# A minibinder on the sheet edge of Regulator of ribonuclease activity B

The surface this binder covers is the edge of a β-sheet, with a helix on one side and an open sheet face leading to an acidic loop on the other. It belongs to Regulator of ribonuclease activity B from Pseudoalteromonas atlantica. The 85-residue minibinder pairs its first strand with that edge, sets its second strand against the target helix, and lays its own helix across the sheet face.

Target sequence: MSTEEQAEWFEFNQETVEALIEDGSDSTKPHTIEYHFAGDDFDVLEKAAVDAFKAGFEVGDAEELMLDDGGTIFCFDAVVERLLDVDLINADTVKLLAIAQKQNVQFDGWGTYFIES

Starting binder sequence: MSNEIKYLWAYKTEYGKLFIKMTEDLESGPVNIKLTIYLKGKEITLDMVLPGFDDDDEDFDIDELIKLVKRIIRKKAHEVLKNLQ

Structure prediction before any mutation:
């Protein structure tokens, strides 16, 4: 991953946090942040899940999804509880992108439930 | 908020940000979800009723609903990404 690509992820994370706050999420409360991974090889993806677990994330079992064209992908989430704070999410993103590159899987982005005041 | 679940999935693409926002109303009756998809400055809204899930049902399992909705969102996200080339 290039330094330029990392900066793009940090900008993306900043914009995502801002959108959550603008749409009503309370950034002072803990959020369940779910980082999404995908790959086309179940065993390779499970290695990424093990790496995420060793890095301090909760991980679920990899699941198979069938797409409309009949293709399949495998996915898992790396989950952590954090304040909705871009610096914390950027630090997670650096770790998780390194895992994705090491194992040759996709880091798709992240999601969370809104927490309103 | 006690009657609503709201979720944002954010995915960075080479074509821009892909946001999928899900709102689910847990008032009485069948479960409805609304997906709003934002990409390239465009917004598309999908409304769907989830058959087999009813908030009034004593067997209602919120955790299973959440798992289904996340699966739908993830499938939709990957289908959109695949169609971007």
């Amino acid at each position: 991953m290039s330094t330029e690509e990392q900066a793009e992820w940090f900008e993306f994370n900043q914009e995502t946090v801002e959108a959550l706050i603008e749409d009503g999420s309370d950034s002072t409360k803990p959020h369940t942040i779910e980082y999404h991974f995908a790959g086309d090889d179940f065993d390779v993806l499970e290695k990424a899940a093990v790496d995420a677990f060793k890095a301090g994330f909760e991980v679920g079992d990899a699941e198979e999804l069938m797409l409309d064209d009949g293709g399949t992908i495998f996915c898992f989430d790396a989950v952590v509880e954090r304040l909705l704070d871009v610096d914390l999410i950027n630090a997670d993103t650096v770790k998780l992108l390194a895992i994705a590159q090491k194992q040759n899987v996709q880091f798709d982005g992240w999601g969370t439930y809104f927490i309103e005041s | 908020m006690s009657n609503e679940i709201k979720y944002l999935w954010a995915y960075k693409t080479e074509y821009g940000k892909l946001f999928i926002k899900m709102t689910e109303d847990l008032e009485s009756g069948p479960v409805n979800i609304k997906l709003t998809i934002y990409l390239k400055g465009k917004e598309i809204t999908l409304d769907m009723v989830l058959p087999g899930f009813d908030d009034d049902d004593e067997d209602f399992d919120i955790d299973e609903l959440i798992k289904l909705v996340k699966r739908i969102i993830r499938k939709k996200a990957h289908e959109v990404l695949k169609n971007l080339q």

All structures and binding outcomes here are computed, and none has been measured. Each mutant is compared with the parent sequence, meaning the best design up to that point.

## The acidic loop

The first mutant combines p.Lys75Val and p.Glu79His in the binder helix. Lys75 rests on target Leu67 and forms a salt bridge with Asp68, while binder Glu79 hydrogen-bonds to the backbone of that aspartate despite their like charges. After these swaps, the binder is predicted to bind more loosely, though with some doubt.

Val75 lies against target Leu65 and Leu67, and His79 only grazes Asp68. A weaker hold on the loop may outweigh the relief of charge repulsion, but neither swap can be blamed alone. The parent sequence stays.

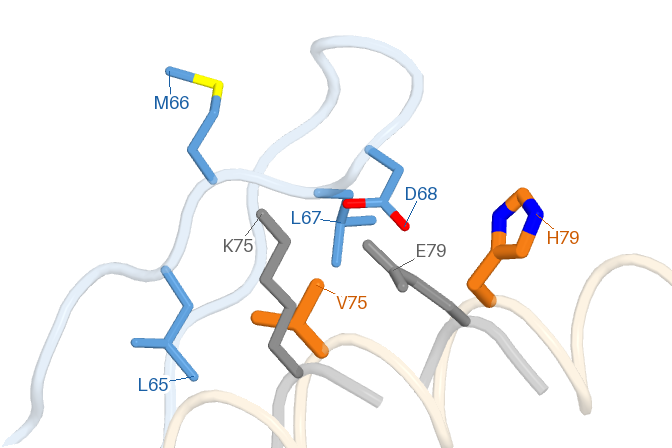
The p.Lys75Val and p.Glu79His swaps near target Leu65, Leu67 and Asp68, with old side chains in gray, new ones in orange and target residues in blue. These views use one predicted model apiece and draw its polar contacts as dashes; the text goes by what most predictions agree on, which may be fewer bonds.

## The paired strand

Next is p.Leu8Phe. Binder Leu8 pairs its backbone with target Thr112 and tucks its side chain against Leu20 and Phe114. The variant is predicted to bind slightly more strongly. Phe8 keeps those contacts and also reaches Thr16 and Ala19 on the target helix, so the small gain may come from fuller packing. This mutant becomes the parent sequence.

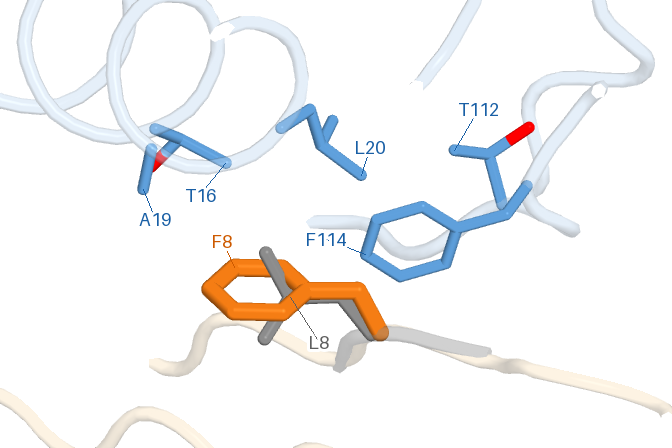
The p.Leu8Phe swap among target Thr16, Ala19, Leu20 and Phe114.

At the same position, p.Phe8Trp replaces the ring that touches target Thr16, Ala19, Leu20 and Phe114. The model reports impaired binding to the target. Trp8 keeps the backbone pairing but trades target Thr16 for Asp23, and binder Ala10 loses touch with Thr16 too. The indole is probably too large to settle between helix and sheet, and Phe8 is retained.

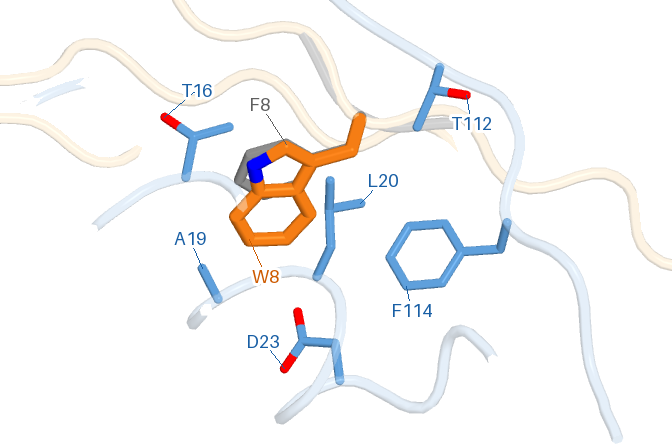
The p.Phe8Trp swap with target Thr16, Leu20, Asp23 and Phe114.

Further along the strand, p.Tyr11Leu changes a residue that leans on target His36 and Asp108. With this modification, the binder's predicted affinity falls. Leu11 touches only Asp108. My reading is that a short, branched side chain fits this spot poorly, although small contact shifts elsewhere may contribute. The swap is dropped.

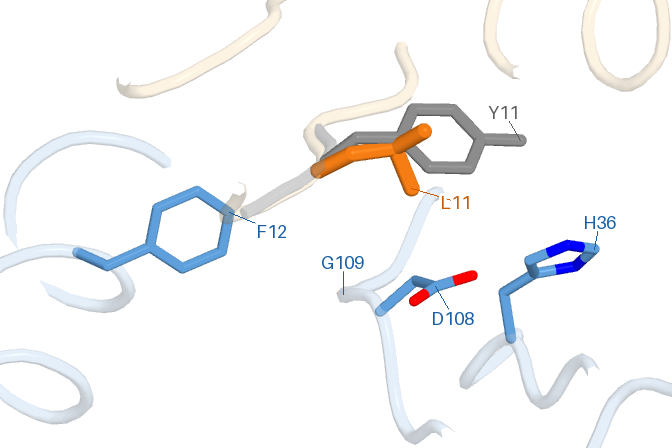
The p.Tyr11Leu swap beside target Phe12, His36 and Asp108.

Another mutant pairs p.Tyr7Leu with p.Trp9Lys. In the parent sequence, Tyr7 sits against target Tyr113, and Trp9 against target His36 and Gly111. Modelled binding under these swaps is impaired.

Leu7 still meets Tyr113, and Lys9 keeps His36 while adding a salt bridge to target Glu34. That bridge may not repay the cost of stripping water from a lysine, or the ring at position 7 may be missed. The two effects cannot be separated, and neither swap is kept.

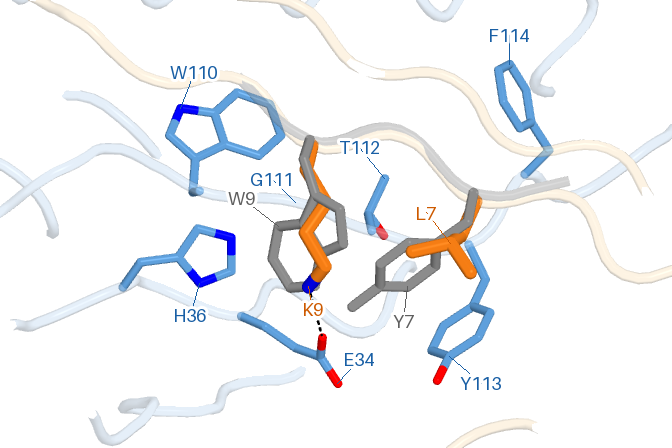
The p.Tyr7Leu and p.Trp9Lys swaps facing target Glu34, His36, Gly111 and Tyr113.

Now take p.Phe8Leu with p.Trp9Leu. Phe8 spans the target helix and Phe114, while Trp9 points the other way, toward target His36 and Gly111. After both swaps, the binder is predicted to bind tighter, and this mutant becomes the parent sequence.

Leu8 returns to target Leu20 and Phe114, Leu9 touches His36, and binder Tyr11 gains a hydrogen bond to that histidine. Because this mutant differs from the starting binder only at position 9, its advantage over the start belongs to Leu9. A smaller, uncharged side chain plausibly lets its neighbours settle around His36.

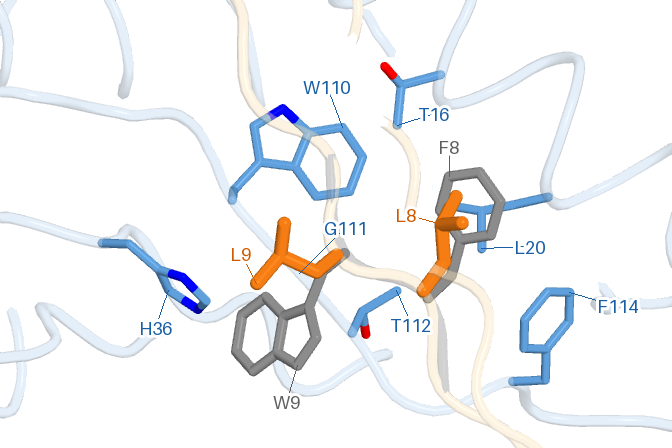
The p.Phe8Leu and p.Trp9Leu swaps with target Leu20, His36, Thr112 and Phe114.

## The two faces of the sheet

The swaps p.Ala10Phe and p.His78Tyr fall on opposite sides of the sheet. Ala10 pairs with the backbone of target Trp110 and points at Phe12 and Thr16, while His78 touches target Ile73 and hydrogen-bonds to Asp108. This variant is expected to bind less strongly.

Phe10 additionally reaches target Leu20, and Tyr78 adds target Ala38 while keeping the hydrogen bond. Along the binder strand, however, Lys6, Tyr7 and Leu9 each give up a contact. I suspect that a ring at position 10 nudges the strand out of place, though this pair cannot establish it. The parent sequence is unchanged.

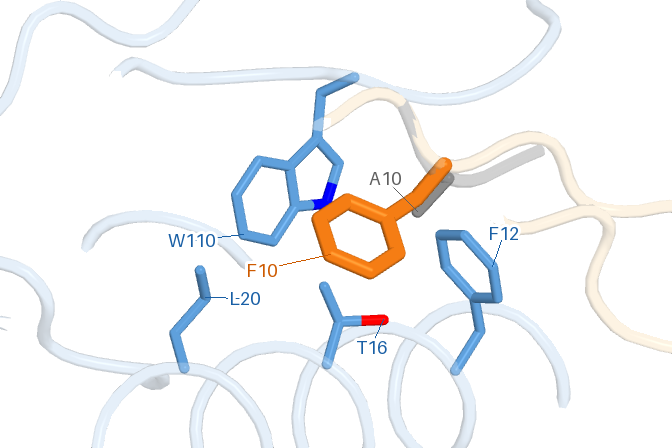
The p.Ala10Phe swap near target Phe12, Thr16, Leu20 and Trp110.

The next mutant carries p.Met1Ser and p.Arg74Tyr. Met1 has no lasting contact with the target, whereas Arg74 lies over target His36, Leu65 and Cys75 and forms a salt bridge with Asp77. Here the model gives improved binding, and both swaps are carried forward.

Ser1 also stays free of the target. Tyr74 rests on His36 and hydrogen-bonds to Asp77, a sensible arrangement for a ring tipped with a hydroxyl. Location makes it the likelier contributor, but it is not tested alone.

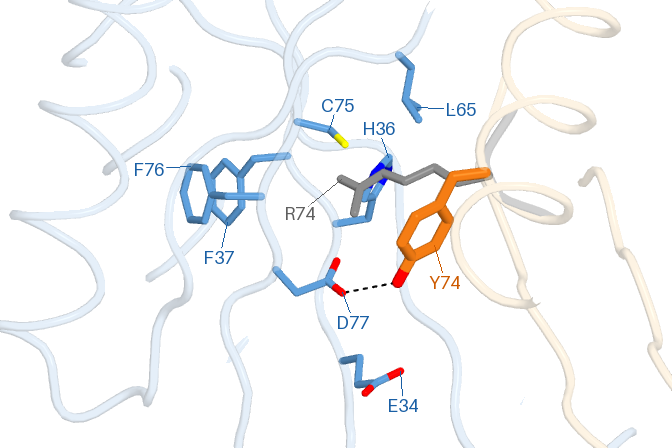
The p.Arg74Tyr swap over target His36, Leu65, Cys75 and Asp77.

With p.Tyr11Met and p.Tyr74Lys, two binder rings that lean on target His36 are exchanged together. Tyr11 also hydrogen-bonds to that histidine and touches target Asp108, and Tyr74 bonds to target Asp77. Through this pair of swaps, computed affinity holds steady.

Met11 still covers His36 and Asp108, while Lys74 touches His36 and forms salt bridges with target Glu63 and Asp77. Long, flexible side chains seem able to stand in for the rings. With no clear gain, the parent sequence keeps both tyrosines.

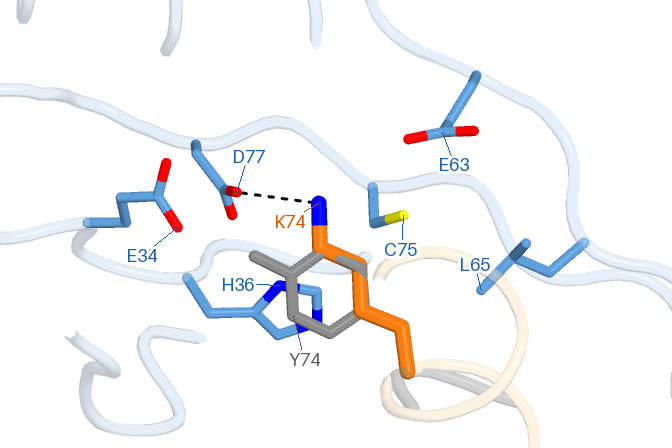
The p.Tyr74Lys swap with target His36, Glu63 and Asp77.

## The second strand and the binder helix

On the binder's second strand, p.Glu24Met alters a residue with no persistent target contact. Predicted binding under this swap is improved, and Met24 joins the parent sequence. It does not engage the target either, although binder Lys70 regains a hydrogen bond to target Tyr113. The contacts do not really explain the result; removing a negative charge from a binder facing an acidic target, or steadying the fold, might.

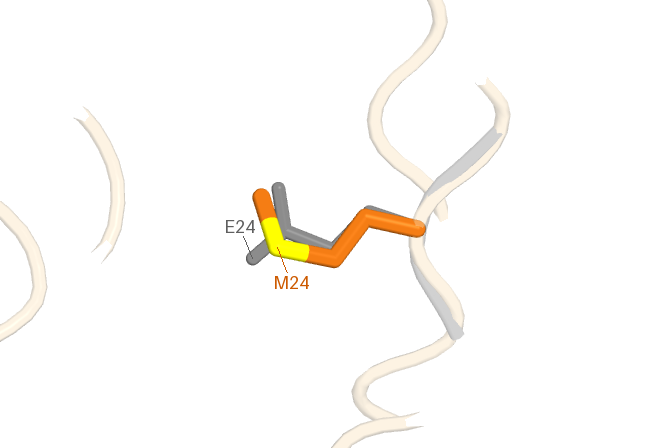
The p.Glu24Met swap, with no target residue near enough to be drawn.

Then comes p.Met22Gln with p.His78Tyr. Met22 makes no steady contact across the interface, and His78 meets target Ile73 and Asp108. After these swaps, the binder is expected to bind as before.

Gln22 remains off the interface, while Tyr78 hydrogen-bonds to target His36 and Asp108 and lies against Leu65 and Ile73. Unless the swaps offset each other, tyrosine is tolerated here, which points to Phe10 as the trouble in the earlier Tyr78 mutant. Neither swap is adopted.

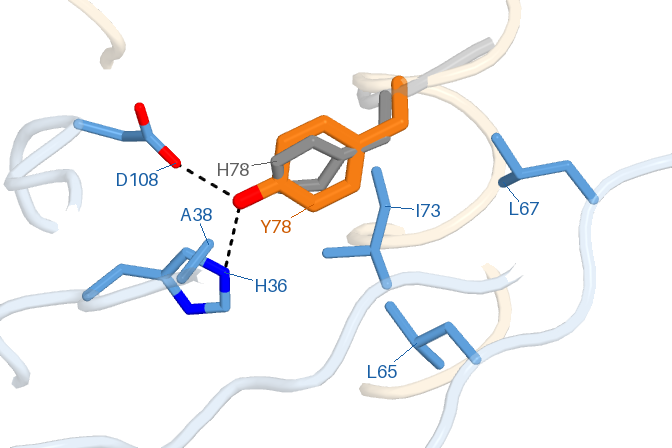
The p.His78Tyr swap among target His36, Leu65, Ile73 and Asp108.

A helical turn away, p.Lys75Leu replaces the lysine that rests on target Leu67 and pairs with Asp68. The variant is predicted to bind about as strongly. Leu75 keeps the Leu67 contact, and binder Lys82 picks up a salt bridge to Asp68, perhaps compensating for the one lost. The charge at position 75 thus looks dispensable, but the parent sequence stays as it is.

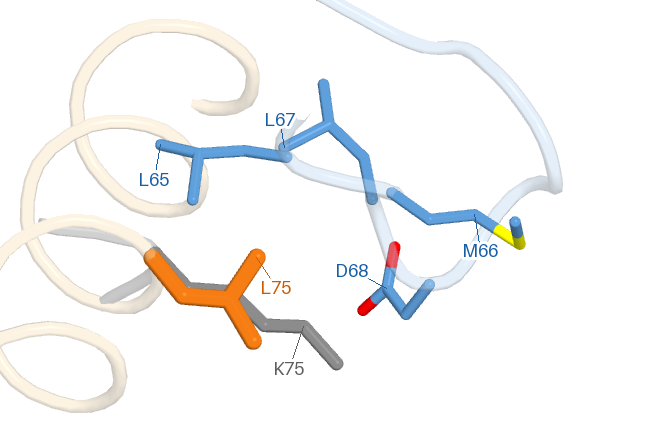
The p.Lys75Leu swap beside target Leu65, Leu67 and Asp68.

## The sheet edge and its flanks

Consider p.Ala10Tyr with p.Arg71Tyr. Ala10 faces target Phe12 and Thr16, while Arg71 forms a salt bridge with target Glu63, bonds to the Glu64 backbone and touches Leu65. The model output for this pair is impaired binding, so both are set aside.

Tyr10 extends to target Leu20, while binder Lys17 loses its bridge to target Glu15 and binder Phe19 leaves target Thr16. Tyr71 keeps Leu65 and bonds to the backbone of target Met66, but cannot form a salt bridge. Crowding at position 10 would fit both aromatic residues tried there, though the missing arginine may also matter.

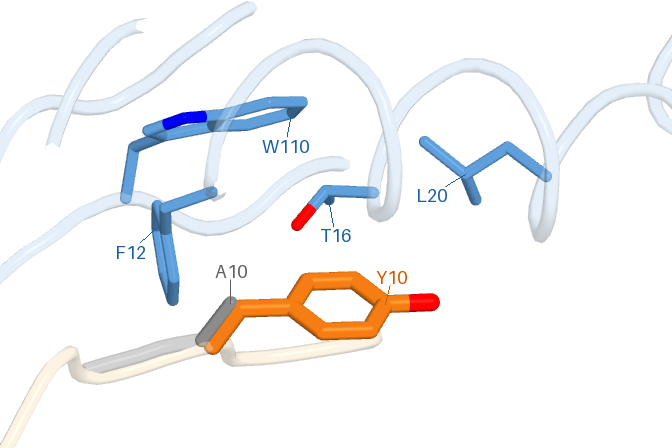
The p.Ala10Tyr swap near target Phe12, Thr16, Leu20 and Trp110.

On its own, p.Tyr11Met replaces the ring that hydrogen-bonds to target His36 and lies on Asp108. With the binder modified this way, predicted affinity holds steady. Met11 touches only Asp108, and binder His78 shifts its hydrogen bond from Asp108 to His36. Direct contact between position 11 and His36 therefore seems optional. Methionine may adapt where leucine cannot, although they are tested in different parent sequences. Tyr11 stays.

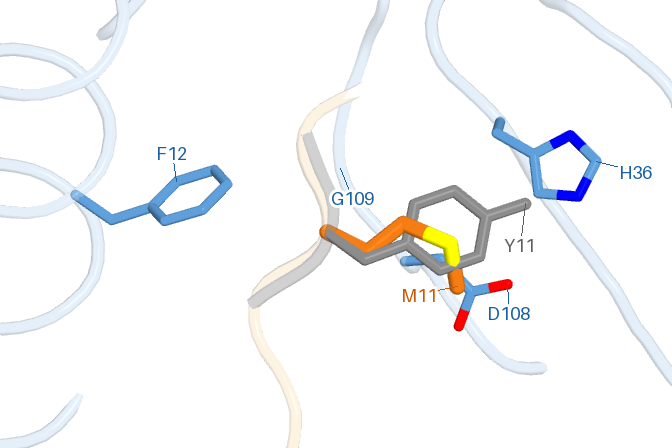
The p.Tyr11Met swap beside target Phe12, His36 and Asp108.

## The interface as a whole

The best design carries p.Met1Ser, p.Trp9Leu, p.Glu24Met and p.Arg74Tyr. It is predicted to bind far better than the start, with a confidently modelled interface.

Final binder sequence: SSNEIKYLLAYKTEYGKLFIKMTMDLESGPVNIKLTIYLKGKEITLDMVLPGFDDDDEDFDIDELIKLVKRIIYKKAHEVLKNLQ

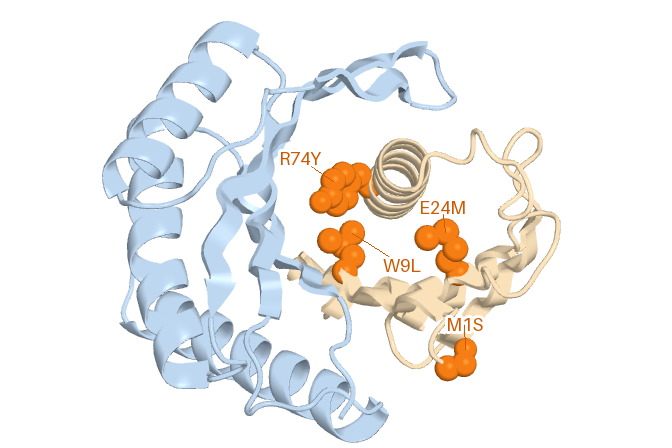
The whole final complex, with the target in pale blue, the binder in pale orange and side chains that differ from the start as orange spheres.

The predictions favor a binder that extends the target's sheet, with positions 6, 8, 10 and 12 pairing to the backbones of target Phe114, Thr112, Trp110 and Asp108. On that binder strand, they favor leucine or phenylalanine at 8, leucine at 9, a small residue at 10, and tyrosine or methionine at 11. Tryptophan at 8 or 9 and leucine at 11 are best avoided. So, on the weaker evidence of paired swaps, are rings at 10, Leu7 with Lys9, and probably Val75 with His79.

On the binder helix, they favor tyrosine or lysine at 74 to reach target His36 and Asp77, lysine or leucine at 75 to cover target Leu67, and a hydrogen-bonding ring at 78 near target Asp108. Away from the contact surface, binder position 24 does better as methionine than as glutamate. Around the rim, the favored design meets this acidic target with positive charge, through salt bridges from binder Lys6, Lys12, Lys17, Lys21, Lys70, Arg71 and Lys82, though none of these is tested alone.